# Substitutions in a minibinder designed against a bacterial tRNA CCA-pyrophosphorylase

The target is a bacterial tRNA CCA-pyrophosphorylase, possibly a single domain of it.

Target sequence: MAKKDKLQPLQVFQYLPGTNCKKCGFLTCFAFAFALIGREKRPEDCPDLLTEQYISALDFLNGHFGGDFSVEKTGLLIDEEKCCGCGDCVAVCDKCQGTVMFGSGIVIPRNVPPVLKIVDGRVRVVEWESCKRCMDPPEYCRVCEERCPFGALELVR

Starting binder sequence: RSKEDIMDEANDKGLKAYKKGKKMKEEVEKSGGDGDEIKKVEKKIEKIWKEEEKDFKKVLKYLNS

Predicted structure:
């Protein structure tokens, strides 16, 4: 089980100074924790983490959030080095049914793309807005992340 | 309820509050709000986020006990 390596916002928050100083541009450290999870900010964007008091927390957070320079548009990060293209995540996602079904089944076409699809041996996010997490009201489904046997998926939004 | 369930619930509730504040900020900026209007909206957002921060602190205290 590879899920234990991923930080949740609550865990991230406990490593932050909690001063709500706003130096990072967010109104609270609570919000900064979510920005880190979403890859919208980096740990070094909090100046207080750069101090000697917090260097261990900075190093720990950089171990999880460092090295990514792009802003992700979807709420699902896919580690292509870990993904084997098995399709387990596609099979368990309620929003991927009714498109193409591998095997002997007939698929009823929809006019909305699946959230996920296997492309060139790896899973890709095709239609993020169809995910339950994007519904109104949202459902915070984690089925794809939890099913992946290799820990290749991380839900950040 | 397990500790994991309590943590998941807190994280989901927090995410909802985070997204609400982000949307409020985007809306006031897109509407062309002046500096006073933006500050007023930011005070509302800060209140929402601080309330959820209090929840985070309570949950962490429980989980670490």
């Amino acid at each position: 089980m590879a899920k234990k390596d991923k930080l949740q916002p609550l865990q991230v928050f406990q490593y932050l100074p909690g001063t709500n100083c706003k130096k990072c541009g967010f109104l609270t450290c609570f919000a900064f924790a979510f920005a880190l999870i979403g890859r919208e900010k980096r740990p070094e964007d909090c100046p207080d983490l750069l101090t000697e008091q917090y260097i261990s927390a900075l190093d720990f957070l950089n171990g999880h959030f460092g090295g990514d320079f792009s802003v992700e548009k979807t709420g699902l990060l896919i580690d292509e080095e870990k993904c084997c293209g098995c399709g387990d995540c596609v099979a368990v996602c309620d929003k991927c049914q009714g498109t193409v079904m591998f095997g002997s089944g007939i698929v009823i076409p929809r006019n909305v793309p699946p959230v996920l699809k296997i492309v060139d041996g790896r899973v890709r996010v095709v239609e993020w807005e169809s995910c339950k997490r994007c519904m109104d009201p949202p459902e915070y489904c984690r089925v794809c992340e939890e099913r992946c046997p290799f820990g290749a998926l991380e839900l950040v939004r | 309820r397990s500790k994991e369930d309590i943590m998941d619930e807190a994280n989901d509730k927090g995410l909802k509050a985070y997204k609400k504040g982000k949307k409020m900020k985007e809306e006031v900026e897109k509407s062309g709000g002046d500096g006073d209007e933006i500050k007023k909206v930011e005070k509302k957002i800060e209140k929402i986020w601080k309330e959820e921060e209090k929840d985070f602190k309570k949950v962490l205290k429980y989980l670490n006990s």

All structures and binding effects described here are inferred by computation, and none has been observed experimentally.

## 1. p.Lys50Gln

Lys50, in the binder's second helix, grazes the target's Asn20 and Thr28. For binding to the target, p.Lys50Gln is predicted to be neutral. Glutamine keeps only a faint contact with Thr28, which suggests that the positive charge contributes little here. The starting design stays in place.

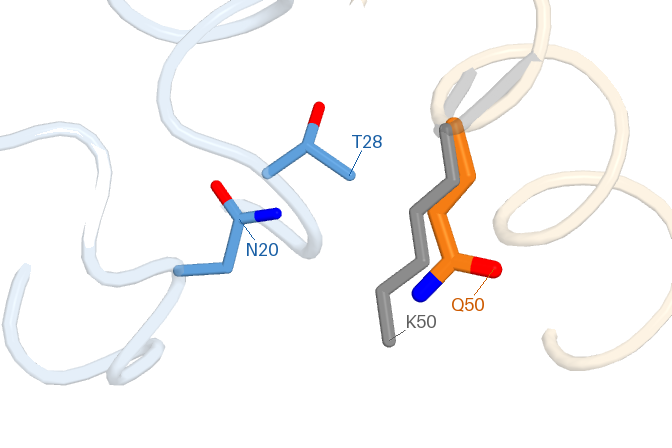
p.Lys50Gln near target Asn20 and Thr28, with the old side chain in gray, the new one in orange and target residues in blue. Here and below, any dashes link polar atoms that lie close in one sampled model; the text goes by what most predictions agree on, which may be fewer bonds.

## 2. p.Glu29Lys

Glu29, in the binder's first helix, makes no lasting contact with the target. In the model, the p.Glu29Lys mutant looks like neither a gain nor a loss. Lysine also stays clear of the interface, probably explaining why the charge reversal is tolerated. It is not carried forward.

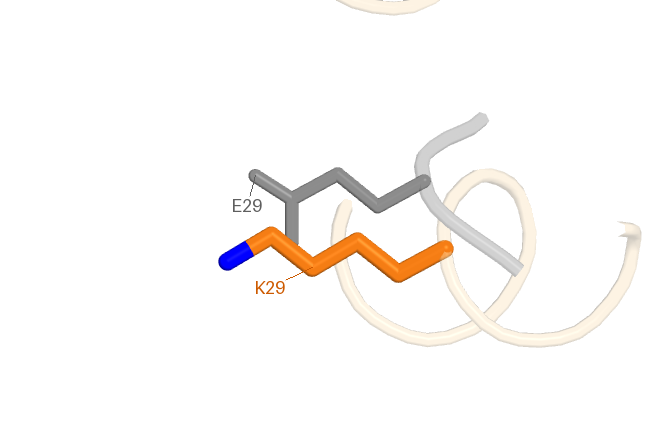
p.Glu29Lys, with no target residue near enough to be drawn.

## 3. p.Gly14Ile

Gly14, in the first helix, lies just within reach of the target's Phe30 and Phe34. With p.Gly14Ile, the predicted association seems to deteriorate sharply. The variant has no reliable binding pose, so its contacts cannot be interpreted. Glycine plausibly leaves room for the target's aromatic rings, which a branched side chain would crowd. Gly14 is kept.

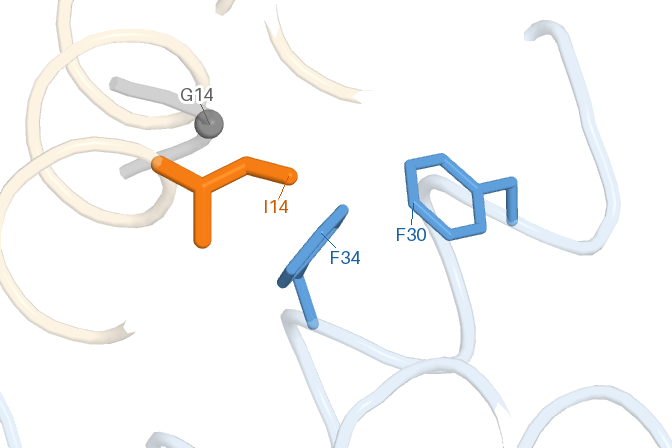
p.Gly14Ile beside target Phe30 and Phe34.

## 4. p.Tyr18His

Tyr18, in the first helix, rests against the target's Phe26, Ala31 and Phe34 and hydrogen-bonds to its Glu40. Given p.Tyr18His, the variant is expected to surpass the starting design in binding the target.

Histidine lies against Phe30 and Phe34, and the binder's Glu53 gains hydrogen bonds to the backbone of target Cys29 and Phe30. The smaller ring may let the helices settle more closely, outweighing the loss of salt bridges to target Glu40 and Arg142. This variant becomes the best design so far.

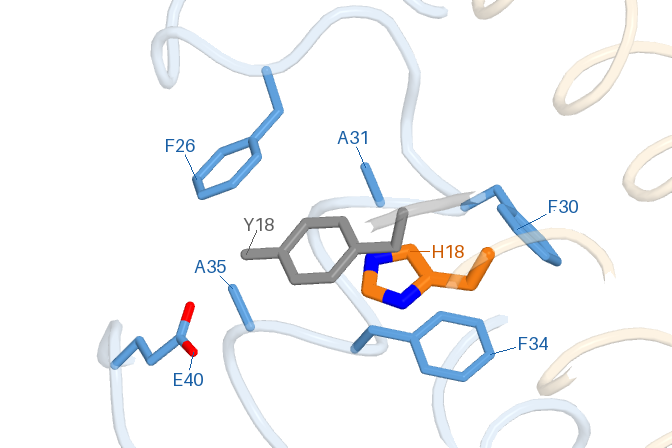
p.Tyr18His among target Phe26, Phe30, Ala31, Phe34, Ala35 and Glu40.

## 5. p.Lys22Glu

The binder's Lys22, in the first helix, now only brushes target Glu40. The predicted binding verdict for p.Lys22Glu is no appreciable change. Glutamate forms no persistent contact with the target. Because the salt bridge from this position has already gone with p.Tyr18His, there is presumably little left to lose. The substitution is not adopted.

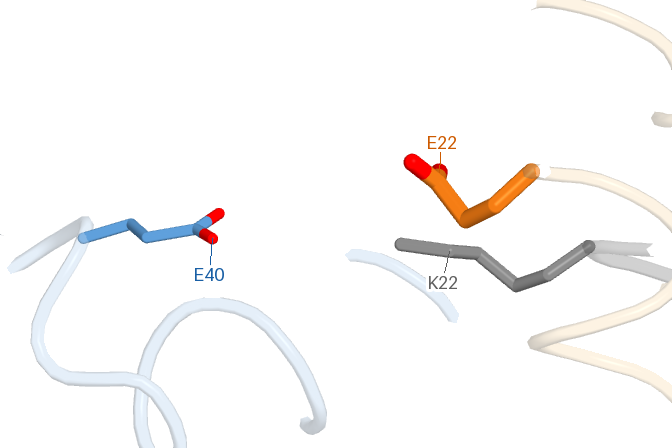
p.Lys22Glu near target Glu40.

## 6. p.Met7Ala

Met7, early in the first helix, leans on the target's Leu10 and Gln11. For binding to the target, p.Met7Ala is predicted to be beneficial. Alanine scarcely reaches either residue, and the binder's Asn11 loses contact with target Pro9, so these contacts do not explain the gain. Removing a long side chain may allow the helix to seat better. The best design so far now carries p.Tyr18His + p.Met7Ala.

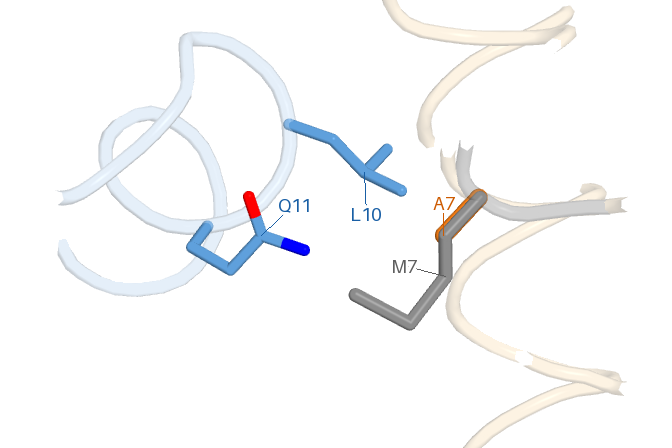
p.Met7Ala beside target Leu10 and Gln11, with the previous binder superimposed on the new pose.

## 7. p.Lys19Asn

Lys19, in the first helix, hydrogen-bonds to the backbone of target Arg133 and lies along Pro138. The p.Lys19Asn mutant looks like a step backward in predicted binding. Asparagine bonds to target Tyr140 instead, while the binder's Asp8 and Asn11 lose their packing against that ring. The shorter side chain probably cannot span the distance to Arg133. Lys19 is retained.

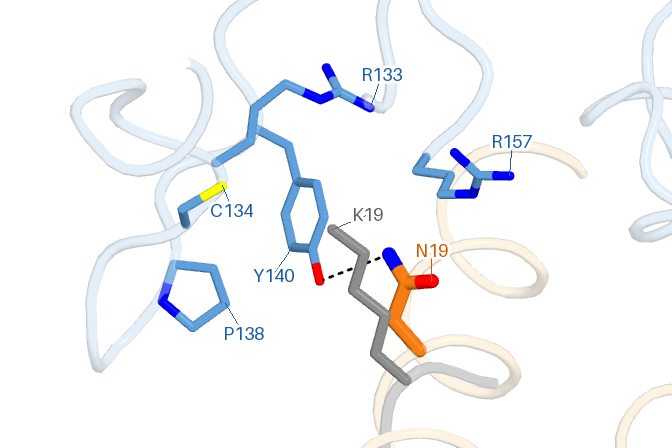
p.Lys19Asn with target Arg133, Cys134, Pro138, Tyr140 and Arg157.

## 8. p.Glu26Ala

Glu26, in the first helix, has no consistent partner on the target. With p.Glu26Ala, the modelled association seems to weaken. Alanine has no partner either, yet the binder's Asp8, Asn11 and Asp12 lose interactions with target Tyr140. Local contacts offer no explanation, although an indirect shift of the helix is possible. The substitution is set aside.

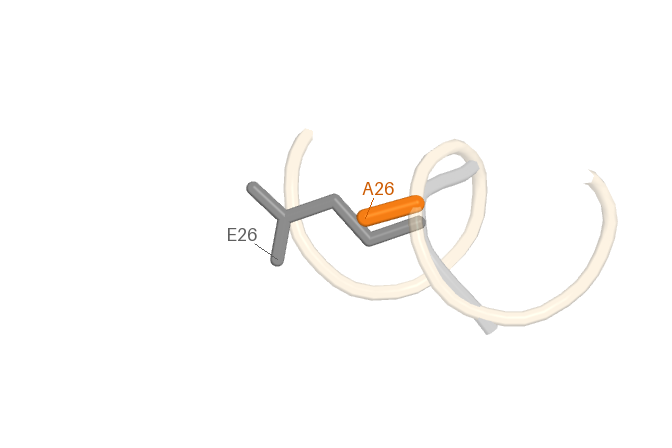
p.Glu26Ala, with no target residue within drawing range.

## 9. p.Glu53Asn

Glu53, in the second helix, sits against the target's Phe13 and Phe30 and hydrogen-bonds to Asn20 and to the backbone of Cys29 and Phe30. Given p.Glu53Asn, the variant is expected to fall short of the best design so far in binding.

Asparagine preserves the aromatic contacts and the bond to Phe30, but loses the bonds to Asn20 and Cys29. A longer, charged side chain is probably better placed to accept hydrogen bonds where this target helix begins. Glu53 stays.

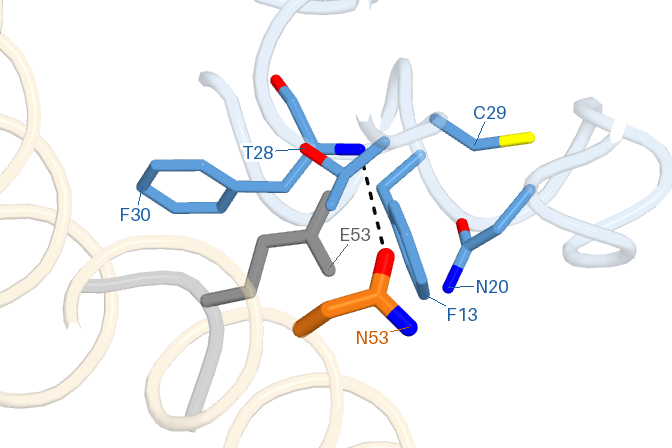
p.Glu53Asn among target Phe13, Asn20, Thr28, Cys29 and Phe30.

## 10. p.Glu52Thr

Glu52, in the second helix, lies against target Phe30. The predicted binding verdict for p.Glu52Thr is a large decline. Threonine hardly reaches the ring. Glutamate's methylene groups may help to cover Phe30, and the β-branched threonine is also less favorable in a helix, so both packing and helix stability could suffer. The variant is discarded.

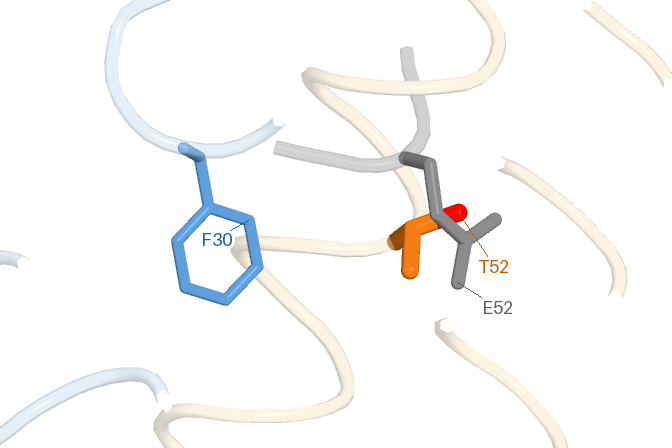
p.Glu52Thr next to target Phe30.

## 11. p.Phe56Val

Phe56, in the second helix, nestles among the target's Pro9, Leu10, Phe13 and Phe30. For binding to the target, p.Phe56Val is predicted to be strongly detrimental. Valine still meets Leu10, Phe13 and Phe30 but no longer reaches Pro9, and the first helix loses contacts with target Tyr140. Although hydrophobic, valine is probably too small to fill this site. Phe56 is kept.

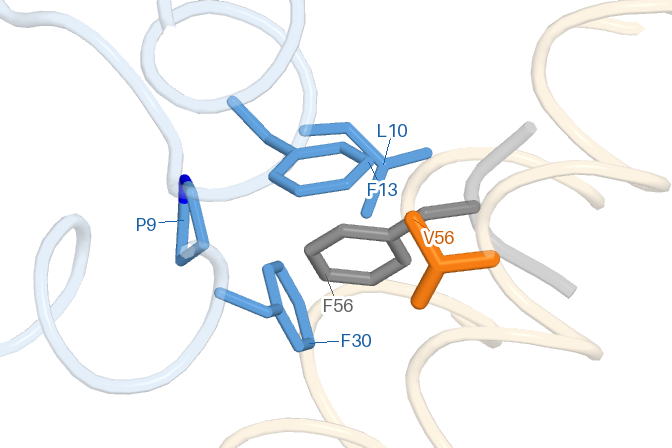
p.Phe56Val amid target Pro9, Leu10, Phe13 and Phe30.

## 12. p.Trp49Leu

Trp49, in the second helix, covers the target's Leu27, Phe30 and Ala31. In the model, the p.Trp49Leu mutant looks like a major setback for binding. Leucine touches Thr28 and Phe30 but gives up Leu27 and Ala31. The broad indole ring appears to bridge a nonpolar surface that leucine cannot span. Trp49 remains.

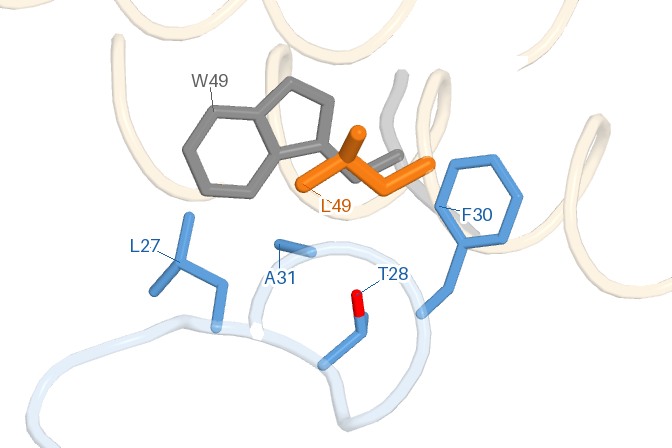
p.Trp49Leu with target Leu27, Thr28, Phe30 and Ala31.

## 13. p.Asp8Trp

Asp8, in the first helix, abuts target Tyr140 and forms a salt bridge with Arg142. With p.Asp8Trp, the predicted association seems to deteriorate. Tryptophan finds no stable contact, and the binder's Asn11 and Asp12 also lose interactions with Tyr140. The likely cost is a charge pair surrendered without any packing from the new ring in return. Asp8 is retained.

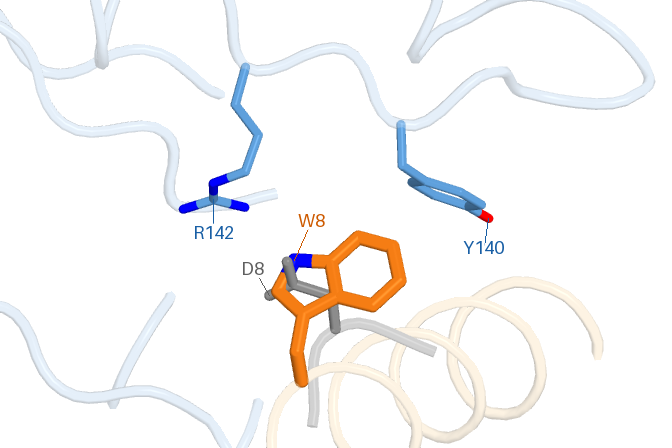
p.Asp8Trp near target Tyr140 and Arg142.

## 14. p.Glu53Tyr

The binder's Glu53 combines packing against target Phe13 and Phe30 with hydrogen bonds to Asn20 and the Cys29–Phe30 backbone. Given p.Glu53Tyr, the variant is expected to bind far less well than the best design so far.

Tyrosine keeps the aromatic contacts but makes none of the hydrogen bonds. Asparagine preserves part of this network and fares less badly, which suggests that the position depends on polar bonding despite its aromatic neighbors. The substitution is rejected.

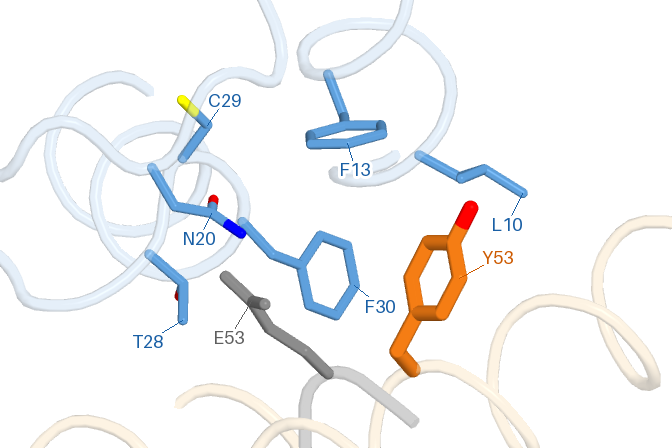
p.Glu53Tyr among target Leu10, Phe13, Asn20, Thr28, Cys29 and Phe30.

## 15. p.His18Met

His18, introduced earlier in the first helix, rests against target Phe30 and Phe34. The predicted binding verdict for p.His18Met is a steep decline. Methionine touches both rings and adds Ala31, so a simple loss of local contact is not the explanation. Since histidine also outperforms tyrosine, the site may prefer a compact, flat ring to either a larger ring or a flexible chain. His18 stays.

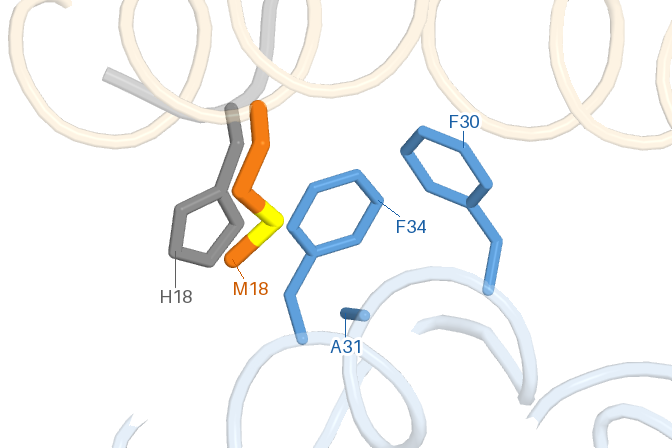
p.His18Met beside target Phe30, Ala31 and Phe34.

## 16. p.Ala10Tyr

The binder's Ala10, in the first helix, fits against the target's Leu10. For binding to the target, p.Ala10Tyr is predicted to be detrimental. Tyrosine only skims Leu10, and the ring is probably too large to occupy alanine's place. Contacts with target Tyr140 are also lost, but this recurs in many unrelated variants and may reflect a general shift in pose. Ala10 is kept.

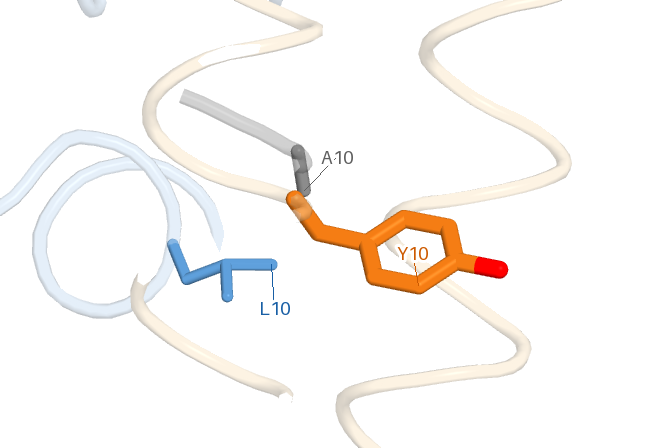
p.Ala10Tyr next to target Leu10.

## The resulting design and what the target favors

The best design overall is p.Met7Ala + p.Tyr18His. It is predicted to bind better than the starting design, and its interface is modelled with confidence.

Final binder sequence: RSKEDIADEANDKGLKAHKKGKKMKEEVEKSGGDGDEIKKVEKKIEKIWKEEEKDFKKVLKYLNS

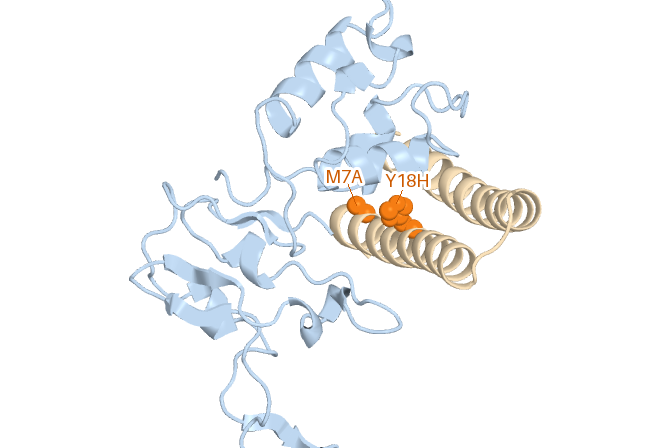
The whole final complex, with the target in pale blue, the binder in pale orange and the side chains changed from the start as orange spheres.

The predictions favor a binder that covers the target's hydrophobic surface around Leu10, Phe13, Leu27, Phe30 and Phe34. This calls for large aromatic side chains at binder positions 49 and 56, a compact histidine ring at 18 and a long side chain such as glutamate at 52. Small residues are preferred at 7, 10 and 14.

The favored polar anchors on the binder are Glu53, bonding to target Asn20 and the Cys29–Phe30 backbone, Asp8, paired with target Arg142, and Lys19, reaching the backbone of target Arg133. Binder positions 22, 29 and 50 tolerate the substitutions tried, although Glu26 shows that a residue without target contacts can still matter.

The predictions argue against shrinking the aromatic anchors, adding bulk at binder positions 10 or 14, and shortening the polar anchors or exchanging them for aromatic rings.